The target was a YozE SAM-like domain-containing protein from Gammaproteobacteria, and the binder was an antibody Fv directed at a site made of helices and their adjoining loops.

Target sequence: MNEKTERYADEMFPSDYESWRYCIEGKCGQSLTPEFLQARIAILGDPHHEESRRFASLYGEPWREQVLAWFQRAADEAR

Starting heavy and light chains: VH: QVQLVQSGAEVKKPGASVKVSCKASGYTFTSYSINWMRQAPGQGLEWMGWIETYIGNTTYADKFQGRVTFTLDTSISTAYMELSRLRSDDTAVYYCARAPAFIHAGIFDYWGQGTLVTVSS VL: DVVMTQSPLSLPVTLGQPASISCRSSQSLLAPQGRNLLHWYLQKPGQSPQLLIYLASNRESGVPDRFSGSGSGTDFTLKISRVEAEDVGVYYCMQFISLPGTFGQGTKLEIK

Computed backbone of the complex, before any changes:
């Protein structure tokens, strides 16, 4: 584990974009493909979707917005 | 109504394997990871790991690495836990529980009913 | 591994009286964003565990307001303002700041 990855290993709640990327790609093993990113943006960006509502209920609306922004940033960078 | 229904009790001999199923209903299966815990008789709870239901990636507690395998059948919204090379101290009730995908804060809001696995010679 | 220590392990309580359960961790459970990754579960007799309190102080839906959680860092408390018969069971605190996630030993609440 390199120094950057070691620093993020303890962040179950990511503190920044790079830590969040590590949570998805490293911890969960999920590649940030355009198809995956678009699916996540559609779900978390829809306030009426069951998952989006539960996410906001558990973690707060500001956190839902932050995570959505990270998905959107990753999608922009993949273009 | 969110529900996780597990397979029935199992009796196994040392050295065998057991596979426990966890069928989810009432929610979008791929929106939540499945975590596995166990509880030995008269004892506390122990976290075994999780599986991400979107692609099937797994994370195992080090204690179980090499003996446990989590799998999915997303067509029937079902997760599986297989534990191999069973020992008598693997006797426990095994639970599945869901948590939001991709953020692993340990918030297990719905649990299965539990599956007793008894390992005896 | 993070060690979670609960006290007391056995808690006999008179109906209608308050109850308090302590949970201490061997390291801080406070995430960089200010959330404590500490949760409380209740296992009623013969049942699977159920979520009571998440992120130290948030009550799960359907949990009566006589339950409250507090604390930060390494020292956490679950309180029941007036114990009812349906509160009988084993209470577990649980951390997920670090893998493997770990539970306290449990506190068995009984009516005396």
């Amino acid at each position: 584990m390199n120094e950057k990855t070691e620093r993020y290993a303890d962040e179950m709640f990511p503190s920044d974009y790079e830590s969040w990327r590590y949570c998805i790609e490293g911890k969960c093993g999920q590649s940030l493909t355009p198809e995956f990113l678009q699916a996540r943006i559609a779900i978390l960006g829809d306030p009426h979707h069951e998952e989006s509502r539960r996410f906001a209920s558990l973690y707060g609306e500001p956190w839902r917005e932050q995570v959505l922004a990270w998905f959107q940033r990753a999608a922009d960078e993949a273009r | 109504q969110v529900q996780l229904v597990q397979s029935g009790a199992e009796v196994k001999k040392p050295g065998a394997s057991v596979k426990v199923s966890c069928k989810a209903s009432g929610y979008t299966f791929t929106s939540y990871s499945i975590n596995w815990m166990r509880q030995a008789p008269g004892q506390g709870l122990e976290w075994m790991g999780w599986i991400e239901t979107y692609i099937g990636n797994t994370t195992y507690a080090d204690k179980f690495q090499g003996r446990v395998t989590f799998t999915l059948d997303t067509s029937i919204s079902t997760a599986y836990m297989e534990l191999s090379r069973l020992r008598s101290d693997d006797t426990a009730v095994y639970y599945c529980a869901r948590a939001p995908a991709f953020i692993h804060a340990g918030i297990f809001d719905y649990w299965g009913q539990g599956t007793l696995v008894t390992v005896s010679s | 591994d993070v060690v979670m220590t609960q006290s007391p392990l056995s808690l006999p309580v008179t109906l209608g009286q308050p109850a308090s359960i302590s949970c201490r961790s061997s390291q801080s459970l406070l995430a960089p964003q200010g959330r404590n990754l500490l949760h409380w579960y209740l296992q009623k007799p013969g049942q699977s565990p159920q979520l009571l309190i998440y992120l130290a102080s948030n009550r799960e839906s359907g949990v009566p307001d006589r339950f409250s959680g507090s604390g930060s860092g390494t020292d956490f408390t679950l309180k029941i303002s007036r114990v009812e018969a349906e509160d009988v069971g084993v209470y577990y605190c649980m951390q997920f700041i670090s893998l493997p996630g770990t539970f306290g030993q449990g506190t068995k609440l009984e009516i005396k």

On the target, the site included a hydrophobic surface around F13, F55, L58, Y59 and W63, a patch around I24, C28 and F36, and the charged residues E50, E51 and R54. Antibody residues are always marked heavy or light, and unmarked residues belong to the target. Numbering is sequential along each chain. All structures and binding effects described here were computed, and none was measured.

## Step 1: heavy Y54L/I107V

In the starting design, heavy Y54 in CDR-H2 lay against Q30 and F36, and heavy I107 in CDR-H3 against Y59. Heavy Y54L/I107V was predicted to impair binding and was dropped. The leucine kept only F36, the valine met L58 instead of Y59, and light L55 picked up Y59. The smaller side chains probably covered the target less well, though their effects were not separated.

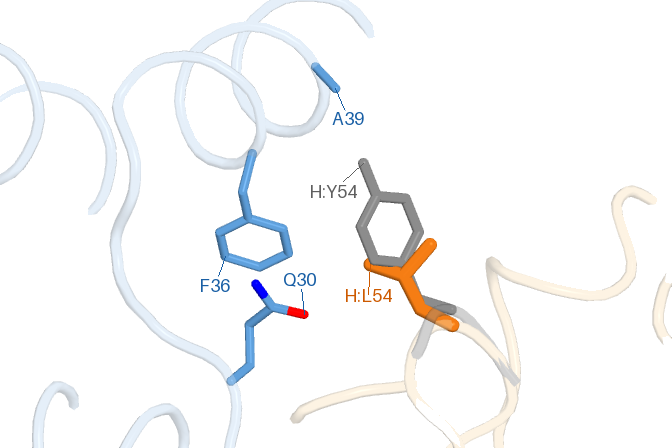
Heavy Y54L near Q30, F36 and A39, with the old side chain in gray, the new one in orange and target residues in blue. These views use one predicted model apiece and draw its polar contacts as dashes; the text follows the consensus of the predictions, so the two can differ.

## Step 2: heavy F102I/light Q33G

Heavy F102 in CDR-H3 contacted I24, C28, F36 and R40. Light Q33 in CDR-L1 hydrogen-bonded to the backbone of F13 and P14 and touched F13 and W63. With heavy F102I/light Q33G, predicted affinity fell sharply. The antibody shifted on the target, the isoleucine met R40 and F71, and the glycine made no stable contact. Losing either the aromatic ring or the hydrogen bonds could have been responsible.

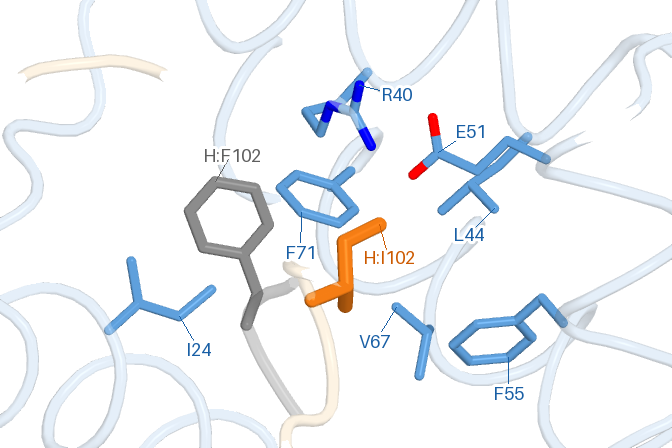
Heavy F102I with I24, R40, F55 and F71 of the target.

## Step 3: heavy F102I/light R35N

Heavy F102I again removed the ring from the I24 and F36 patch, this time alongside light R35N in CDR-L1. The arginine had touched F13 and W63 and hydrogen-bonded to the Y59 backbone. The pair was computed to be strongly unfavorable. The complex could not be modelled reliably, so contacts offered no explanation. The mutation shared with step 2 was a plausible cause, but it was never tested alone.

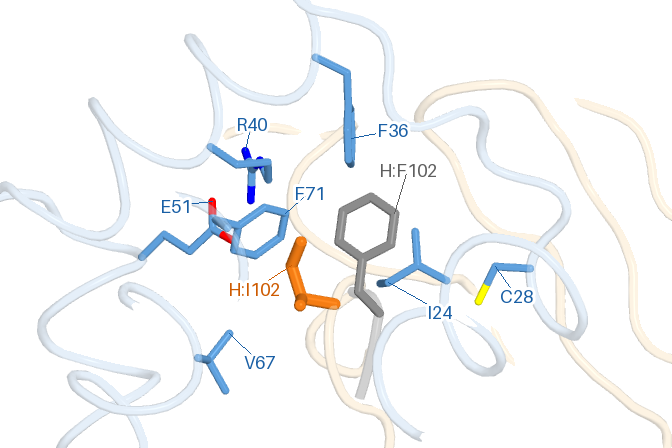
Heavy F102I with I24, C28, F36 and R40 of the target.

## Step 4: heavy D109K/light Q33N

Heavy D109K reversed the charge of a CDR-H3 residue that formed a salt bridge with R54, while light Q33N shortened the amide side chain that reached the backbone of F13 and P14. Computed binding went down steeply. No dependable binding geometry emerged. Repulsion between the lysine and R54 was a reasonable inference, although the shorter reach of asparagine may also have mattered.

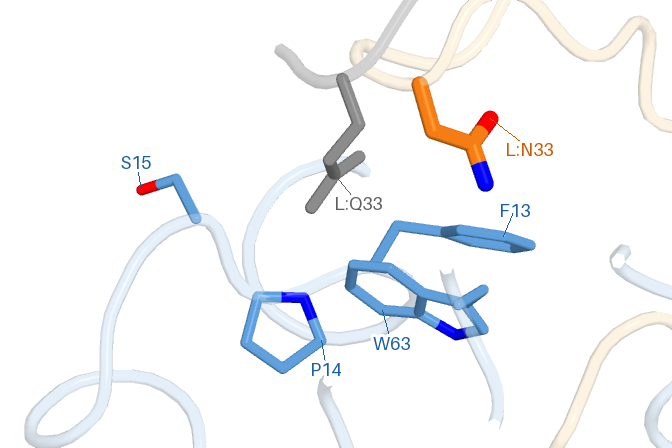
Light Q33N near F13, P14, S15 and W63.

## Step 5: light L37V

Light L37 in CDR-L1 rested against F13. Trimming it by light L37V left predicted affinity about the same, and the leucine was retained. The valine only grazed F13. Several other antibody residues also contacted that ring, which may have made this contact dispensable.

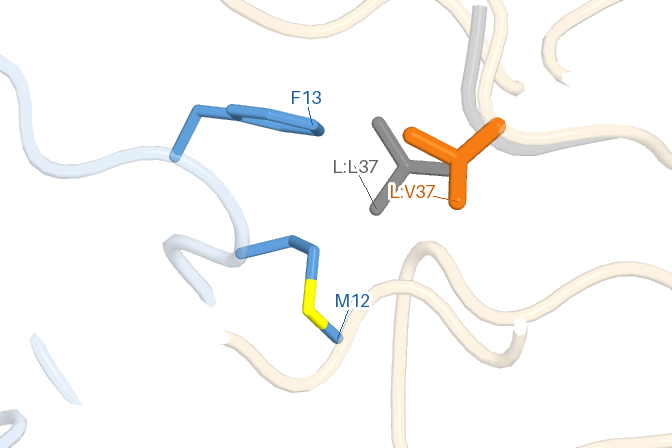
Light L37V beside M12 and F13.

## Step 6: heavy S31D

Heavy S31 in CDR-H1 touched E51 and formed a hydrogen bond with it. The predicted effect of heavy S31D was negative. The aspartate stayed against E51, but the hydrogen bond was gone. Replacing a hydroxyl donor with a carboxylate probably turned an attraction into a repulsion.

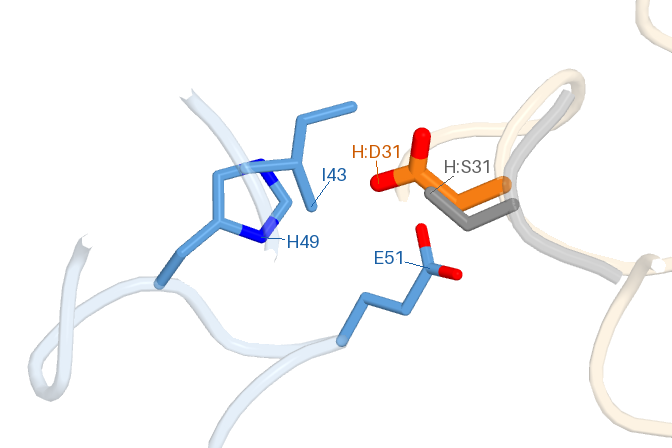
Heavy S31D near I43, H49 and E51.

## Step 7: heavy S31E

Heavy S31E replaced the same hydrogen-bond partner of E51 with a longer acid. It was predicted to impair binding severely. The glutamate also placed negative charge beside E51, while heavy Y32 lost R54 and heavy I107 gained L58. Both acids thus pointed to charge repulsion, and the longer one may additionally have disturbed the neighboring tyrosine.

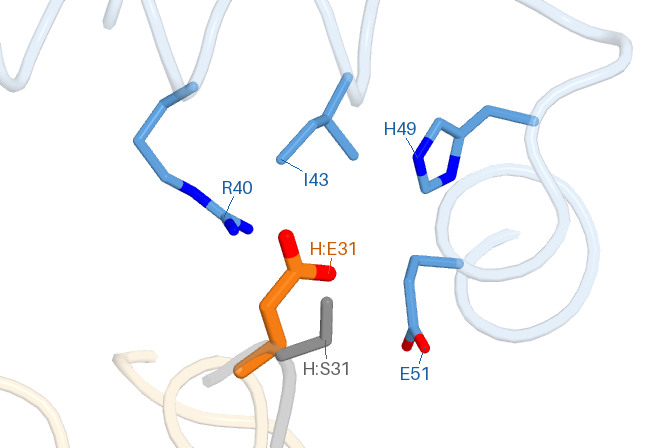
Heavy S31E near R40, I43, H49 and E51.

## Step 8: light I97R

Light I97 in CDR-L3 made only glancing contact with D10 and M12. Light I97R was computed to be roughly neutral and was not adopted. The arginine hydrogen-bonded to the D10 backbone. At the rim of the interface, competition from water and the cost of ordering a flexible side chain may have cancelled the benefit.

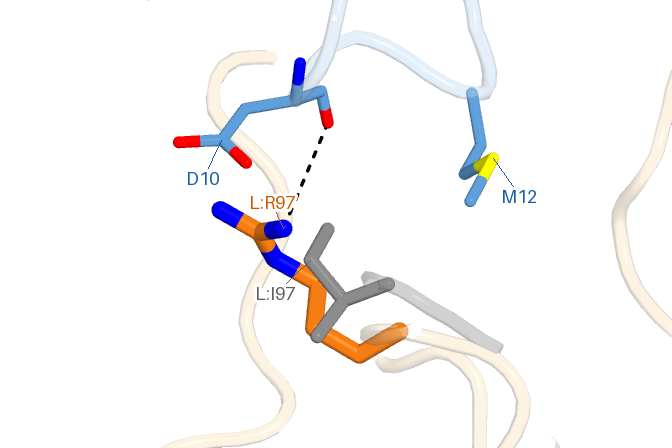
Light I97R beside D10 and M12.

## Step 9: heavy I107S

Heavy I107S put a small polar residue where isoleucine had leaned on Y59. Predicted affinity fell by a large margin, even though the serine formed a hydrogen bond with Y59. Nonpolar contact with this tyrosine appeared to be worth considerably more than the polar bond that replaced it.

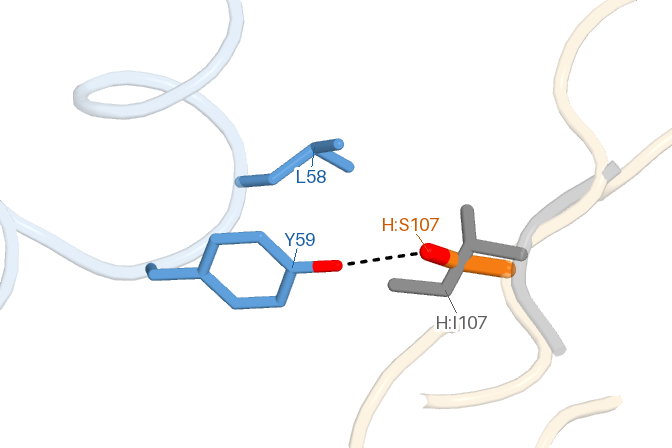
Heavy I107S beside L58 and Y59.

## Step 10: heavy Y32D

Heavy Y32 in CDR-H1 lay against R54. With heavy Y32D, computed binding went down. The aspartate found no lasting partner on the target, heavy P100 came into contact with R54, and heavy I103 lost P14. Although its charge complemented the arginine, aspartate was probably too short to replace the ring, and nearby E50 and E51 may have repelled it.

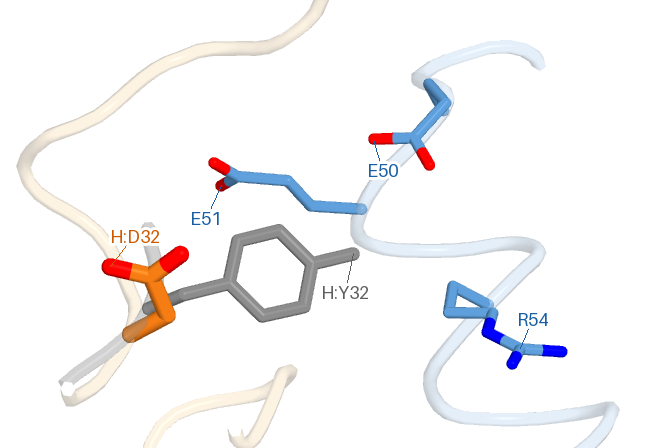
Heavy Y32D near E50, E51 and R54.

## Step 11: heavy P100W/F102L

In CDR-H3, heavy P100 touched L58 and Y59, and heavy F102 occupied the patch of I24, C28, F36 and R40. The predicted effect of heavy P100W/F102L was strongly negative. The tryptophan met F55 and the leucine met I24 and F71. New contacts formed with Y8, but heavy I103 lost F13 and P14, and heavy N57 no longer pressed against C28. Redistributing bulk along the loop seemed to spoil its fit, with neither mutation identifiable as the cause.

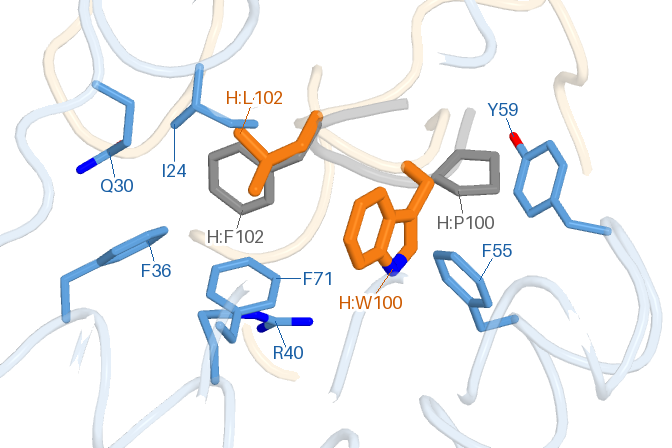
Heavy P100W/F102L with I24, F36, R40, F55, Y59 and F71.

## Step 12: heavy T28N/I107Y

Heavy T28 in CDR-H1 had no consistent target contact, whereas heavy I107 touched Y59. Heavy T28N/I107Y was computed to be highly unfavorable, and the antibody could not be placed on the target with confidence. Crowding by the tyrosine near L58 and Y59 was one possible reason, but no reliable contacts were available to support it.

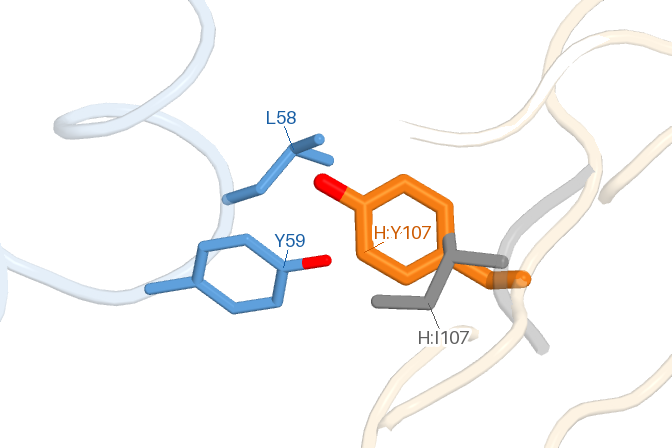
Heavy I107Y near L58 and Y59, with the variant overlaid on the earlier design's pose.

## Step 13: heavy E52S

Heavy E52 in CDR-H2 sat against C28. Computed binding was essentially unchanged by heavy E52S, so the starting design remained the current lead. The serine scarcely reached C28, while heavy H104 gained K27 and light L55 gained Y59. The glutamate's charge was apparently not essential here.

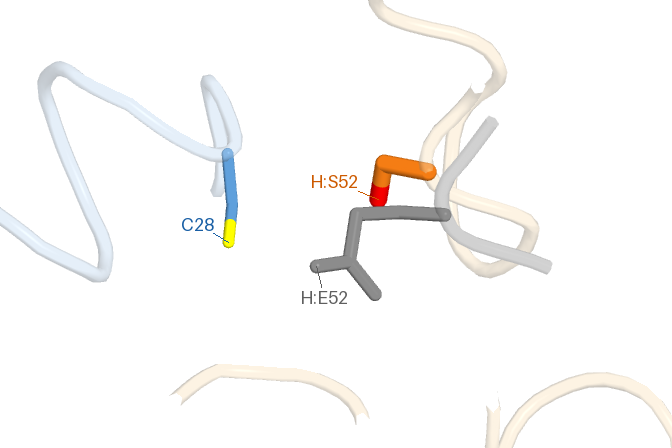
Heavy E52S beside C28.

## Step 14: light P32S/R35V

In CDR-L1, light P32 touched S15, and light R35 contacted F13, W63 and the Y59 backbone. Light P32S/R35V was predicted to improve binding and became the current lead. The serine kept S15 and added hydrogen bonds to E11 and the F13 backbone, while the valine kept only F13. Elsewhere, heavy Y54 lost Q30 and heavy I103 lost P14. The new bonds or a freer loop may have outweighed these losses, but neither mutation was tested alone.

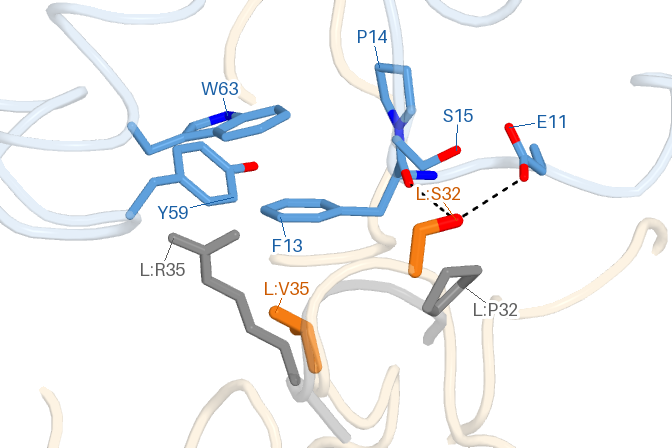
Light P32S/R35V with E11, F13, P14, S15, Y59 and W63.

## Step 15: heavy I55N

Heavy I55 in CDR-H2 rested on Q30. Predicted affinity rose with heavy I55N, which was added to the current lead. The asparagine hydrogen-bonded to Q30 and to the backbone of C28 and G29, and heavy Y54 regained Q30. Backbone groups are often left unpaired where a helix gives way to a loop, which probably made an amide a better partner than a hydrocarbon.

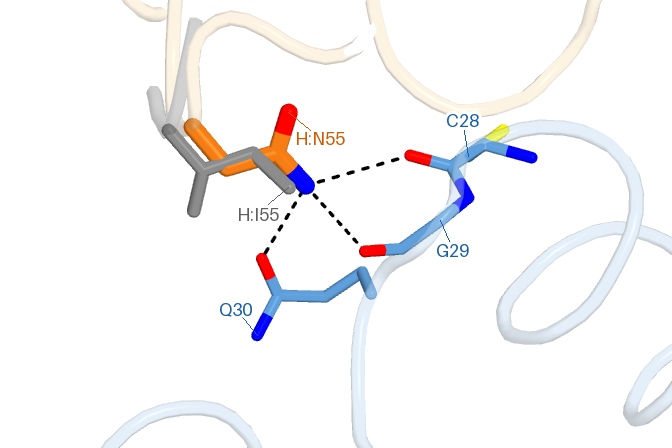
Heavy I55N beside C28, G29 and Q30.

## Step 16: heavy N55S/light S32R

In the current lead, heavy N55 bonded to C28, G29 and Q30, while light S32 now only touched S15. Heavy N55S/light S32R was computed to be unfavorable and was discarded. The new serine kept only the bond to the C28 backbone, and among other shifts heavy N57 lost its own bond there. The arginine kept S15 and formed a salt bridge with E11, but also lay against the like-charged R7. The thinner hydrogen-bond network, that repulsion, or both may have accounted for the result.

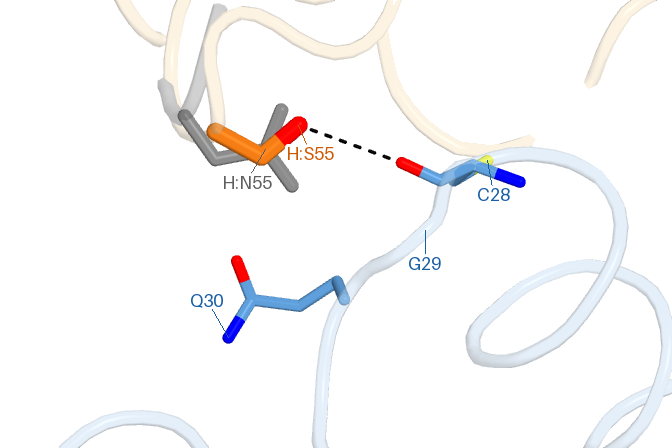
Heavy N55S beside C28, G29 and Q30.

## Step 17: heavy E52I/P100L

Heavy E52 still touched C28, and heavy P100 at this stage touched only L58. With heavy E52I/P100L, computed binding went up, and both mutations joined the current lead. The isoleucine kept C28, while the leucine reached E51, F55, L58 and Y59. Heavy H104 gained M12 and K27, whereas heavy F102 lost Q30 and heavy I107 lost L58. The leucine's broader packing was a likely contributor, though a nonpolar neighbor for C28 may also have helped.

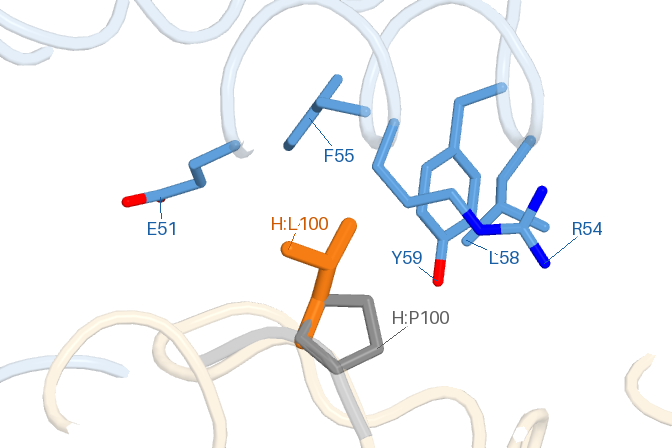
Heavy P100L with E51, R54, F55, L58 and Y59.

## Step 18: light L99V

Light L99 in CDR-L3 lay against M12. Light L99V had no appreciable predicted effect and was not carried forward. The valine preserved the contact, suggesting that either aliphatic side chain was adequate for the flexible methionine.

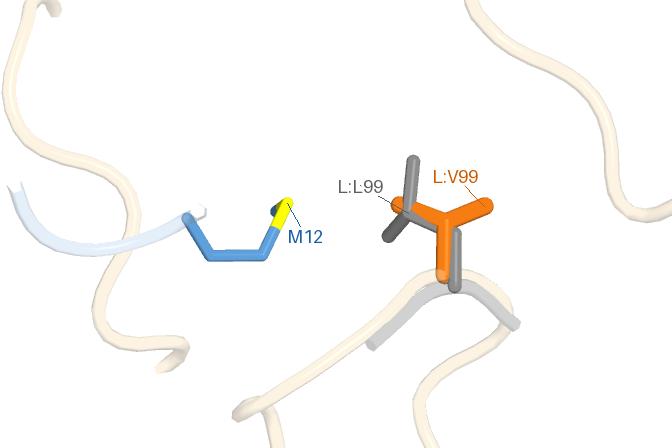
Light L99V beside M12.

## The resulting design

The best design came from step 17 and carried heavy E52I/I55N/P100L and light P32S/R35V. Its predicted binding was far better than that of the starting design, and its interface was modelled with confidence.

Final heavy and light chains: VH: QVQLVQSGAEVKKPGASVKVSCKASGYTFTSYSINWMRQAPGQGLEWMGWIITYNGNTTYADKFQGRVTFTLDTSISTAYMELSRLRSDDTAVYYCARALAFIHAGIFDYWGQGTLVTVSS VL: DVVMTQSPLSLPVTLGQPASISCRSSQSLLASQGVNLLHWYLQKPGQSPQLLIYLASNRESGVPDRFSGSGSGTDFTLKISRVEAEDVGVYYCMQFISLPGTFGQGTKLEIK

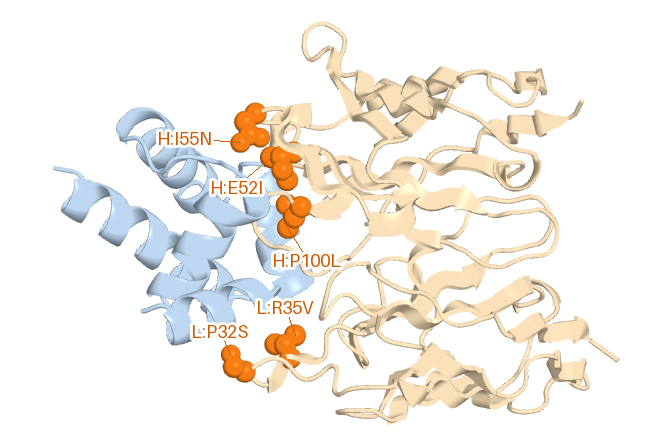
The whole final complex, with the target in pale blue, the antibody in pale orange and the side chains that differ from the start as orange spheres.

The predictions favored a largely hydrophobic CDR-H3 at the center of the interface. Heavy F102 placed an aromatic ring against I24, C28, F36 and R40, while aliphatic residues at heavy 100, 103 and 107 together covered F13, F55, L58, Y59 and W63. CDR-L1 enclosed F13, with glutamine retained at light 33 and with serine at light 32 and valine at light 35 favored as a pair, although the serine's hydrogen bonds did not persist in the final model.

Around this core, the predictions favored closely matched partners: asparagine at heavy 55 for C28 through Q30, serine at heavy 31 for E51, and tyrosines at heavy 32 and heavy 54 for R54 and F36, respectively. The acids heavy D109 and light E60 formed salt bridges with R54. Light 37, 97 and 99 and heavy 52 tolerated the substitutions tried.

The clearest things to avoid were acids at heavy 31 or 32 and a small polar residue at heavy 107. Replacing heavy F102, shortening light Q33, reversing the charge of heavy D109, and placing large aromatics at heavy 100 or 107 were also disfavored, though only in paired mutations. A new hydrogen bond or salt bridge did not by itself ensure higher predicted affinity, particularly when it displaced hydrophobic packing or brought like charges together.